Researcher: The target is Phage PhiH1 repressor protein, from Halalkalicoccus.
Target sequence (possibly one domain of the protein): MSDGLLSRLVRGGFREQQARLRIDWMTHTDERVMEQLVEGPMRPAEIATSLEKSEEYVADRCRQLAIRDLLEREGGEYRLAERGRAYLSGELDPEELAD
Starting binder, the first parent sequence: EQFTFDELKQLHAELLPRARGDLMALYLLKAVWKQWLDFARRPGVSPERRAAAKRYAEEAGKRVSRVLP

This is the structural model for those sequences.
Amino acid sequence: MSDGLLSRLVRGGFREQQARLRIDWMTHTDERVMEQLVEGPMRPAEIATSLEKSEEYVADRCRQLAIRDLLEREGGEYRLAERGRAYLSGELDPEELAD
Amino acid sequence: EQFTFDELKQLHAELLPRARGDLMALYLLKAVWKQWLDFARRPGVSPERRAAAKRYAEEAGKRVSRVLP
Repeated sequence: MSDGLLSRLVRGGFREQQARLRIDWMTHTDERVMEQLVEGPMRPAEIATSLEKSEEYVADRCRQLAIRDLLEREGGEYRLAERGRAYLSGELDPEELAD
Repeated sequence: EQFTFDELKQLHAELLPRARGDLMALYLLKAVWKQWLDFARRPGVSPERRAAAKRYAEEAGKRVSRVLP
């Protein structure tokens, strides 16, 4: 592997990780849930199957994301809210999500 | 910064096996996961490469999930 290629990743990944650390409640699963919802709404059971996580755990994460307006609940489904899209695109200041 | 398809494949191949026992490699693999998802959403990417990027993203995301909640 080229040292230059790895160095480029390290520089970008370090900055992103530092920003992410300010959002101490957010898990890796939360980010995977939001990514699953980019193309449309899904039920927690469907998300759980895709992520190979328990439905109960995914449902809890969906609730936590919805409390912070990153997702919106529509009946038995969740969809990615505009704020969630902004987070995934890097357009949301991490300080807005810190507890 | 954008990485090409081939650059991401190189990073993925190097980092995936190292992420088992190296926390730095694990977080770098998480960065690769985000890069694959970004790649899959770019305009002009062939359907074949878009599908491959999604499969690579799934693999990286699942590996990271073995360590990070």
Structures and outcomes here are all computed; no experiment has checked any of them. The first mutant carries Q10M, in the binder's first helix, and P69L, at its C-terminal end. How does it compare with the parent sequence?

Modeller: It is predicted to diminish binding sharply, so the parent sequence stays. In that parent, binder Q10 lies against target L5, and the backbone of binder P69 hydrogen-bonds with the backbone of target H28 and T29. The mutant has no dependable modelled placement on the target, so its contacts cannot say which replacement matters more, or why.

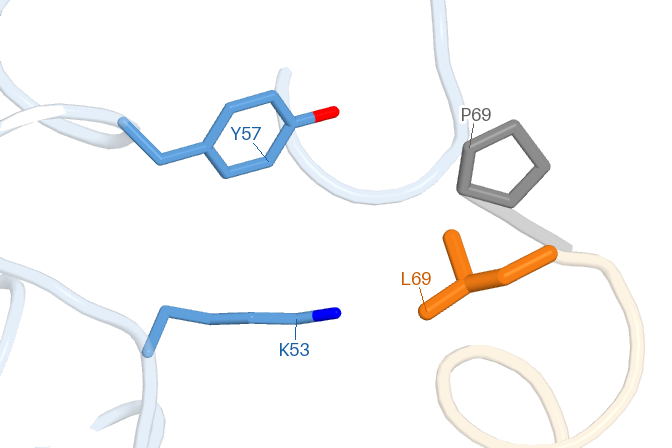
P69L modelled on the earlier design's pose, with the old side chain gray, the new one orange and target residues K53 and Y57 blue. Dashes in these pictures mark polar contacts in a single prediction; the text counts only contacts that most of the models share.

Researcher: Next, F3L in the N-terminal loop together with K54L in the third helix. What happens?

Modeller: This mutant is far inferior by the score, and neither replacement is kept. Binder F3 covers target L5, R8 and L9, while binder K54 forms a salt bridge with target E39. Leucine at 54 has no charge to offer that glutamate, which may be part of the loss. The model finds no reliable pose, though, so the contribution of F3L stays open.

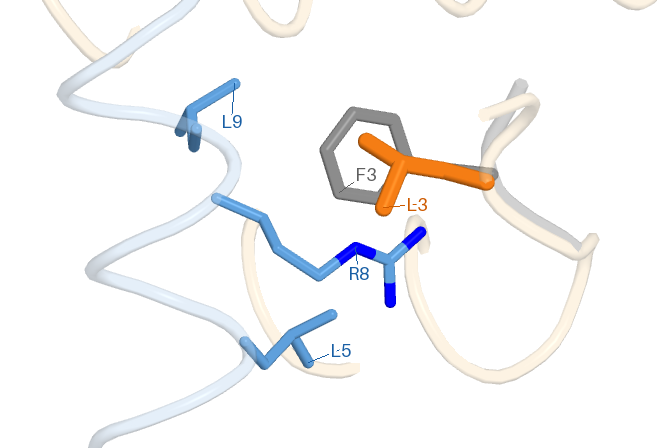
F3L modelled on the earlier design's pose, beside target residues L5, R8 and L9.

Researcher: Now E1D at the start of the chain, with K30I in the second helix. Does shortening one acid and removing one positive charge help or hurt?

Modeller: The pair is expected to reduce affinity by a wide margin, and the parent sequence is unchanged. Binder E1 packs against target R8 and pairs with its charge; D1 only grazes it. Binder K30 hydrogen-bonds to target H28 and forms a salt bridge with target E31, whereas I30 merely packs on H28. The backbone hydrogen bond from binder G61 to H28 also disappears. A likely reason is lost charge pairing, but the two replacements cannot be separated.

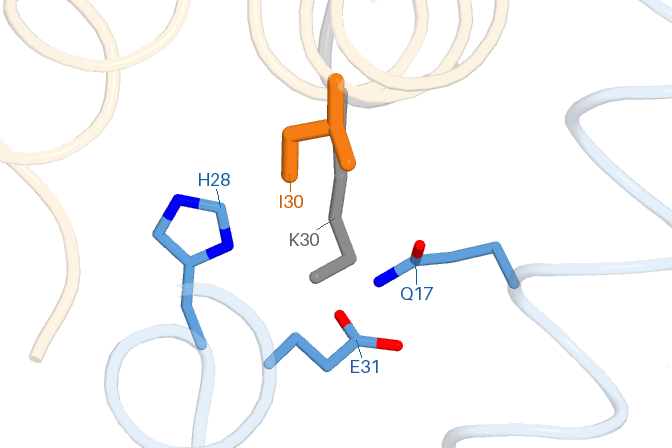
K30I in close-up, with target residues Q17, H28 and E31.

Researcher: What about E7M in the first helix, with L68I in the C-terminal loop?

Modeller: Predicted binding falls steeply, and the parent sequence stands. Binder E7 touches target L5 and forms a salt bridge with target R8. M7 keeps the first contact and loses the second, since its side chain is uncharged. Meanwhile I68 gains packing on target H28, which L68 only brushes. Binder E1 no longer packs on R8, and P69 loses its backbone bond to target T29. The missing charge at position 7 is a plausible cause, not a proven one.

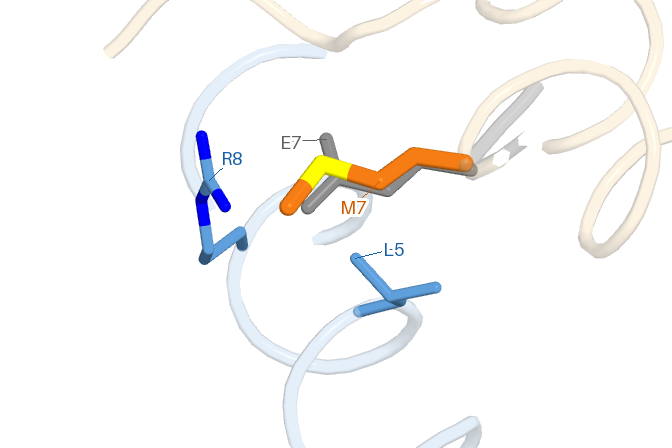
E7M in close-up, with target residues L5 and R8.

Researcher: The next mutant has a polar but neutral replacement at the same place, E7Q, plus R41E in the second helix. Where does that land?

Modeller: It is inferior by the score, plainly though not drastically, so nothing carries forward. Q7 still packs on target L5 but has no salt bridge with target R8, and binder E1 stops packing on R8. Binder R41 pairs with target E35; E41 instead sits near target E39, acid beside acid. Both replacements weaken the charge match, which probably explains the drop, though their shares are unknown.

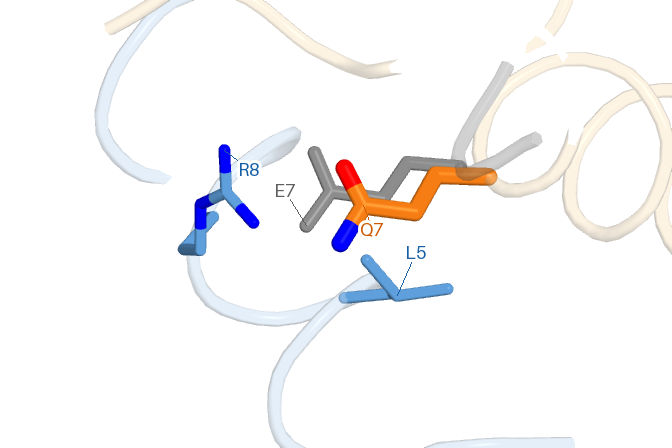
E7Q in close-up, with target residues L5 and R8.

Researcher: K30I comes back, this time with S65E in the third helix. What is the outcome?

Modeller: The mutant is predicted to diminish binding severely, and the parent sequence remains. Binder K30 contributes the hydrogen bond to target H28 and the salt bridge with target E31; binder S65 hydrogen-bonds to target R32. An acid near R32 sounds reasonable on charge alone, yet the modelled complex is too uncertain to show what E65 or I30 does. The contacts leave this result unexplained.

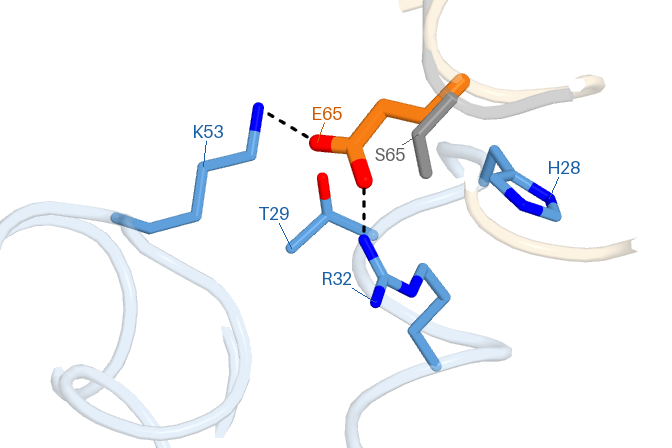
S65E in close-up, with target residues H28, T29, R32 and K53.

Researcher: And E7M paired with R41Y?

Modeller: Affinity is expected to be much reduced, and neither replacement is adopted. In the parent sequence, binder E7 holds target R8 and binder R41 holds target E35, each through a salt bridge. Methionine and tyrosine cannot replace those charges, a probable factor in the loss. With no trustworthy pose, nothing more can be read from the contacts.

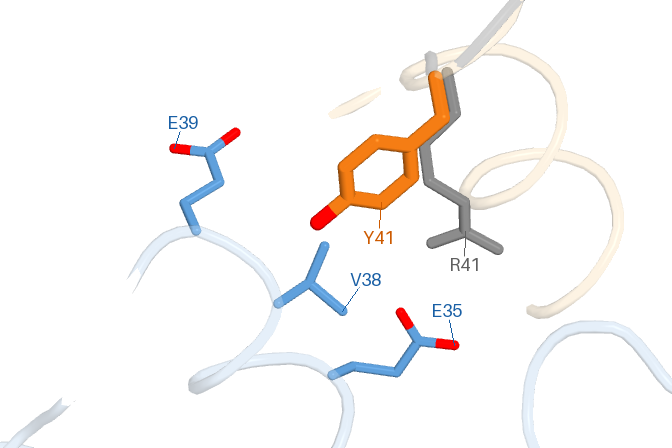
R41Y modelled on the earlier design's pose, beside target residues E35, V38 and E39.

Researcher: S65E appears again, now beside P69A at the chain's end. Better, worse or level?

Modeller: Far inferior by the score; the parent sequence holds. At stake are the hydrogen bond from binder S65 to target R32 and the backbone pairing of binder P69 with target H28 and T29. The mutant's placement is unresolved, so the contacts cannot tell whether the larger, charged E65 or the smaller A69 is to blame.

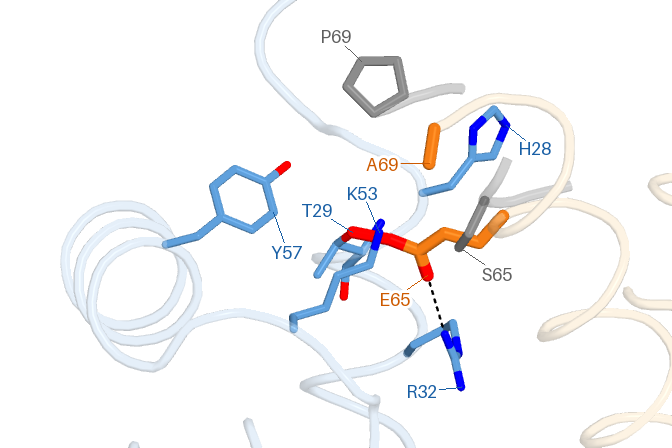
S65E and P69A in close-up, with target residues H28, T29, R32, K53 and Y57.

Researcher: This one changes two acids near the N-terminus: E1I and E7R. How does it fare?

Modeller: Binding is predicted to drop heavily, and both acids stay in the parent sequence. Binder E1 and E7 each form a salt bridge with target R8. I1 only skims target L5 and R8, and R7 only skims S2, L5 and L6. Around them, the binder Q2 backbone loses its hydrogen bond to R8, Q10 leaves L5, and L11 leaves M1. Arginine at 7 has the same charge as R8, so repulsion is a sensible inference, although E1I changes at the same time.

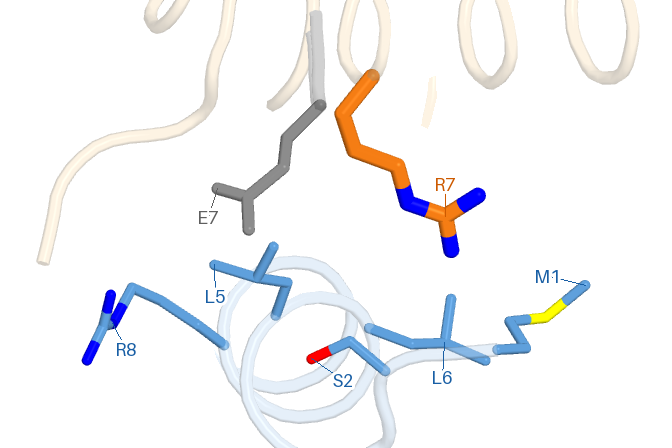
E7R in close-up, with target residues M1, S2, L5, L6 and R8.

Researcher: Two neighbouring tyrosines in the third helix follow: G61Y and K62Y. Do they add useful surface?

Modeller: The pair is expected to reduce affinity greatly, and the parent sequence does not change. The backbone of binder G61 hydrogen-bonds to target H28, and binder K62 packs on target E52 and pairs with its charge. A bulky side chain in place of glycine may not fit so close to the target, but the pose is too unsure to confirm that or to judge K62Y.

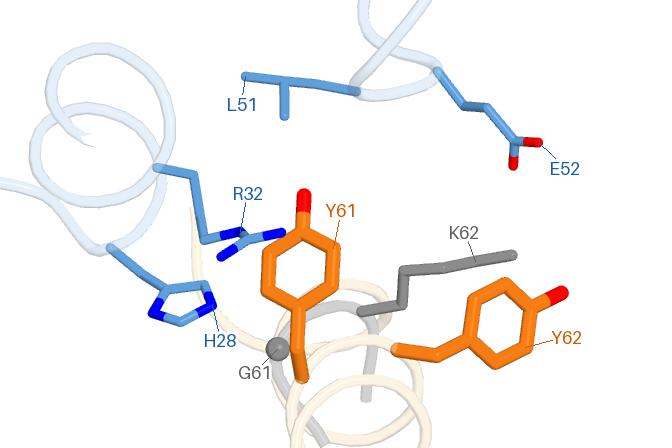
G61Y and K62Y in close-up, with target residues H28, R32, L51 and E52.

Researcher: K62Y is tried once more, now with A31Y in the second helix. What does this combination do?

Modeller: It is predicted to boost binding, and both replacements enter the parent sequence. Binder A31 reaches only target L9; Y31 spreads across L9, G12, G13 and E16. Y62 still packs on target E52 without the old salt bridge. Binder S65 now packs on target R32, while L11 loses L6 and W33 loses E35. The broad aromatic surface at 31 is the likeliest source of the gain, though no mutant isolates it.

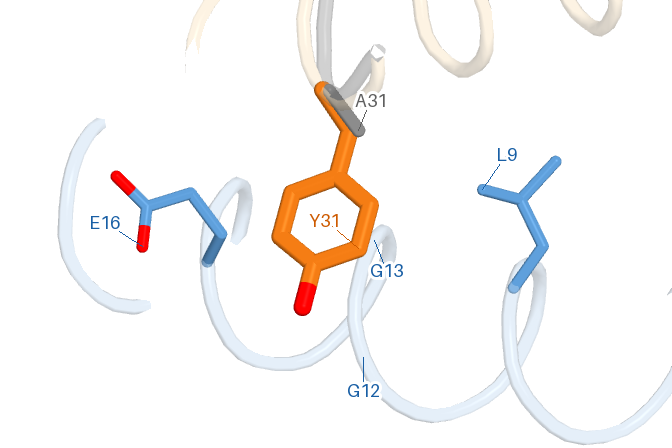
A31Y in close-up, with target residues L9, G12, G13 and E16.

Researcher: On that new parent sequence, the edits are Y27T in the second helix and P69M at the C-terminus. What changes?

Modeller: The mutant is far inferior by the score, so the parent sequence with Y31 and Y62 is retained. Binder Y27 packs on target Q17; T27, much smaller, has no lasting contact. M69 gives up the backbone bonds to target H28 and T29 and lies against Q36 and S50 instead. The whole binder shifts: K30 exchanges its partner E31 for E35, and Y31 leaves G12. With so much moving, neither replacement can be singled out.

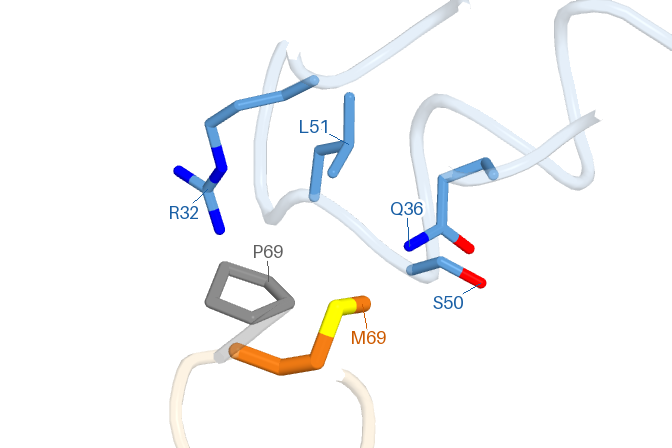
P69M in the new pose with the old binder laid onto it, beside target residues R32, Q36, S50 and L51.

Researcher: Now L28F and Y31Q, both in the second helix. Is an aromatic at 28 a fair exchange for one at 31?

Modeller: Not by these predictions: binding is diminished strongly, and L28 and Y31 both stay. F28 keeps target V10 but swaps L9 for L6. Q31 keeps L9 and G13 but loses G12 and E16. Glutamine offers less nonpolar surface than tyrosine, which fits the smaller footprint, but L28F may also contribute.

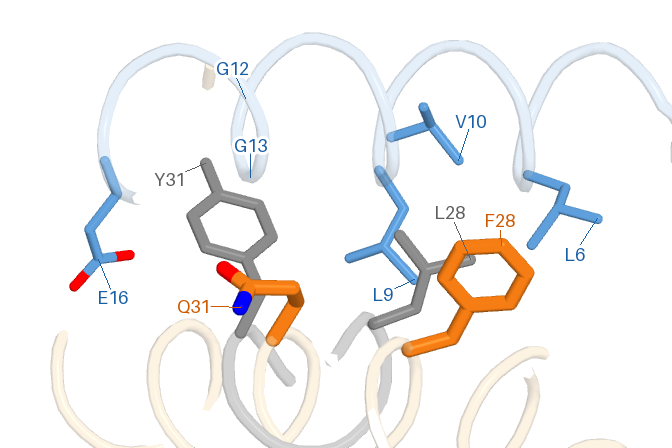
Y31Q and L28F in close-up, with target residues L6, L9, V10, G12, G13 and E16.

Researcher: E7M again, this time with K30Y. Can tyrosine stand in for the lysine?

Modeller: Affinity is expected to fall far below that of the parent sequence, which is kept. Y30 packs on target H28 and hydrogen-bonds to target E31, but it cannot form the lysine's salt bridge. M7 keeps target L5 and loses the charge pairing with R8. Some contacts appear, including binder W33 on target E35, yet Y27 leaves Q17 and G61 loses its backbone bond to H28. Two lost salt bridges offer a reasonable explanation for the pair as a whole.

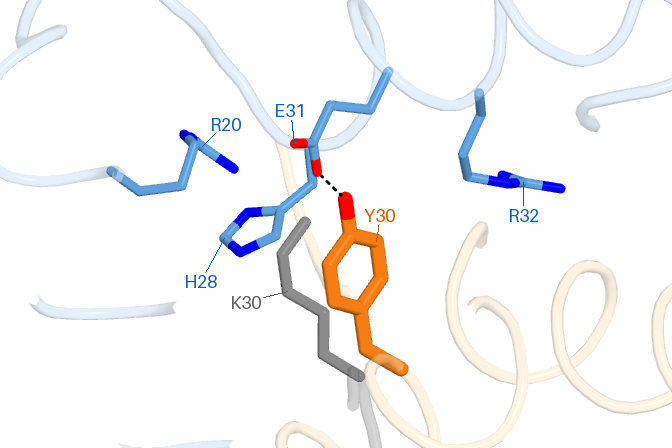
K30Y in close-up, with target residues R20, H28, E31 and R32.

Researcher: Next come W33T and R41F, still in the second helix. What is the result?

Modeller: Inferior by the score, by a clear but not extreme margin, and the parent sequence is unaltered. Binder W33 covers target H28, E31 and R32, while T33 scarcely meets E35. F41 finds packing on target V38 and R85 but drops the salt bridge with E35. Binder K34 gains a hydrogen bond to target Y87, whereas Y62 leaves E52. The small threonine probably gives up more surface than the rest recovers, though R41F clouds that reading.

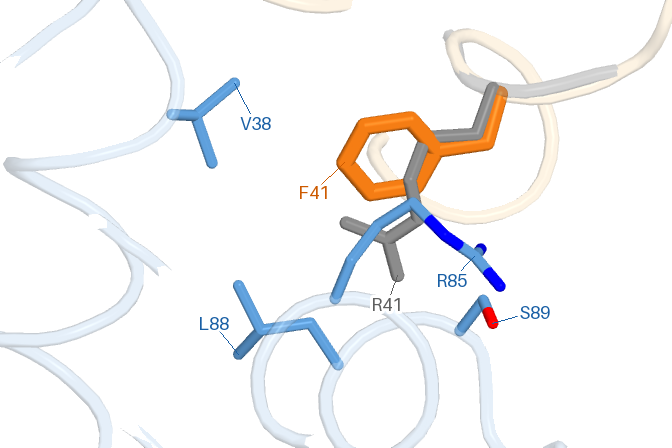
R41F in the new pose with the old binder laid onto it, beside target residues V38, R85, L88 and S89.

Researcher: How about L28K in the second helix with V64A in the third?

Modeller: Predicted binding is much weaker, so neither is carried on. Binder L28 packs on target L9 and V10; K28 retains only L9. A64 still packs on target H28, as V64 does. Binder E58 picks up a salt bridge with target R32, but S65 no longer packs there. A charged side chain suits the nonpolar L9 and V10 poorly, which points towards L28K without clearing V64A.

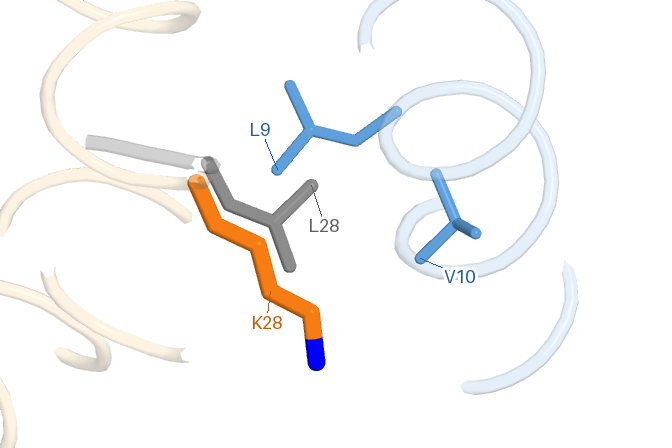
L28K in close-up, with target residues L9 and V10.

Researcher: Two small residues of the third helix change next: G61A and S65E. What is the verdict?

Modeller: The mutant is predicted to diminish binding by a large amount, and the parent sequence persists. This time E65 is clearly placed, with salt bridges to target R32 and K53, and binder E58 also pairs with R32. Against that, A61 packs on R32 but loses the backbone bond to target H28, K30 loses its hydrogen bond to H28, and Y62 leaves E52. The new charge pairs evidently do not compensate, and the contacts do not fully show why.

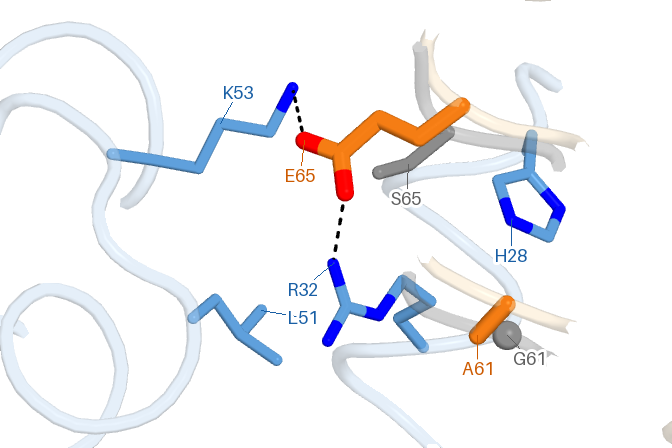
S65E and G61A in close-up, with target residues H28, R32, L51 and K53.

Researcher: Then L11M in the first helix with L37S in the second. What do they do?

Modeller: Together they are expected to enhance affinity, and both join the parent sequence. M11 packs on the same target residues as L11: M1, L5 and L9. S37 only just reaches target E35, where L37 packed. Elsewhere, the side chain of binder E14 gains a hydrogen bond to the backbone of target M1, L15 reaches L9, and W33 regains E35; F3 loses L9 and Q10 loses L5. Polar serine may be more at ease than leucine near charged E35, but the gain belongs to the pair.

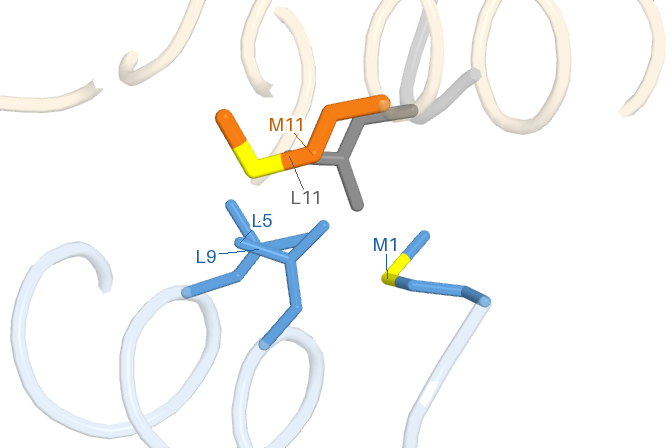
L11M in close-up, with target residues M1, L5 and L9.

Researcher: Which sequence is the overall best, and what does this target want from a binder?

Modeller: The best is the one carrying L11M, A31Y, L37S and K62Y, predicted to bind far better than the starting design.
Final sequence: EQFTFDELKQMHAELLPRARGDLMALYLLKYVWKQWSDFARRPGVSPERRAAAKRYAEEAGYRVSRVLP

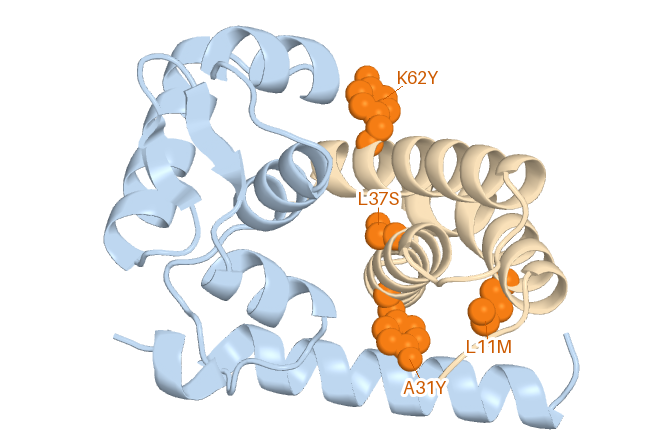
The whole final complex, with the target pale blue, the binder pale orange and the side chains that differ from the start shown as orange spheres.

Modeller: The predictions favor a binder that matches the target's charges and covers its nonpolar patches. Near the N-terminus, acids at 1 and 7 suit target R8; every mutant that replaces either scores worse, always with a partner edit. In the second helix, lysine at 30 suits H28 and E31, and arginine at 41 suits E35. Neutral replacements at both positions lose out, as does an acid at 41, again never alone.

Between those charges, the binder needs surface. Leucine at 28 covers L9 and V10, tyrosine at 31 spans L9 to E16, and tryptophan at 33 covers H28, E31 and R32. Methionine at 11 keeps the contact with M1, L5 and L9. Tyrosine at 62 is acceptable beside E52: it appears in one improved pair and one failed pair, so its own effect is unsettled.

In the third helix and C-terminal tail, the predictions favor keeping glycine at 61, serine at 65 and proline at 69. Their replacements all come in losing pairs, so the individual blame is uncertain. What to avoid is a positive charge at 7, lysine at 28, and glutamate at 65 on the strength of charge alone: even with salt bridges to R32 and K53, its mutant is predicted to bind much worse. A new contact is worth having only if the established ones survive it.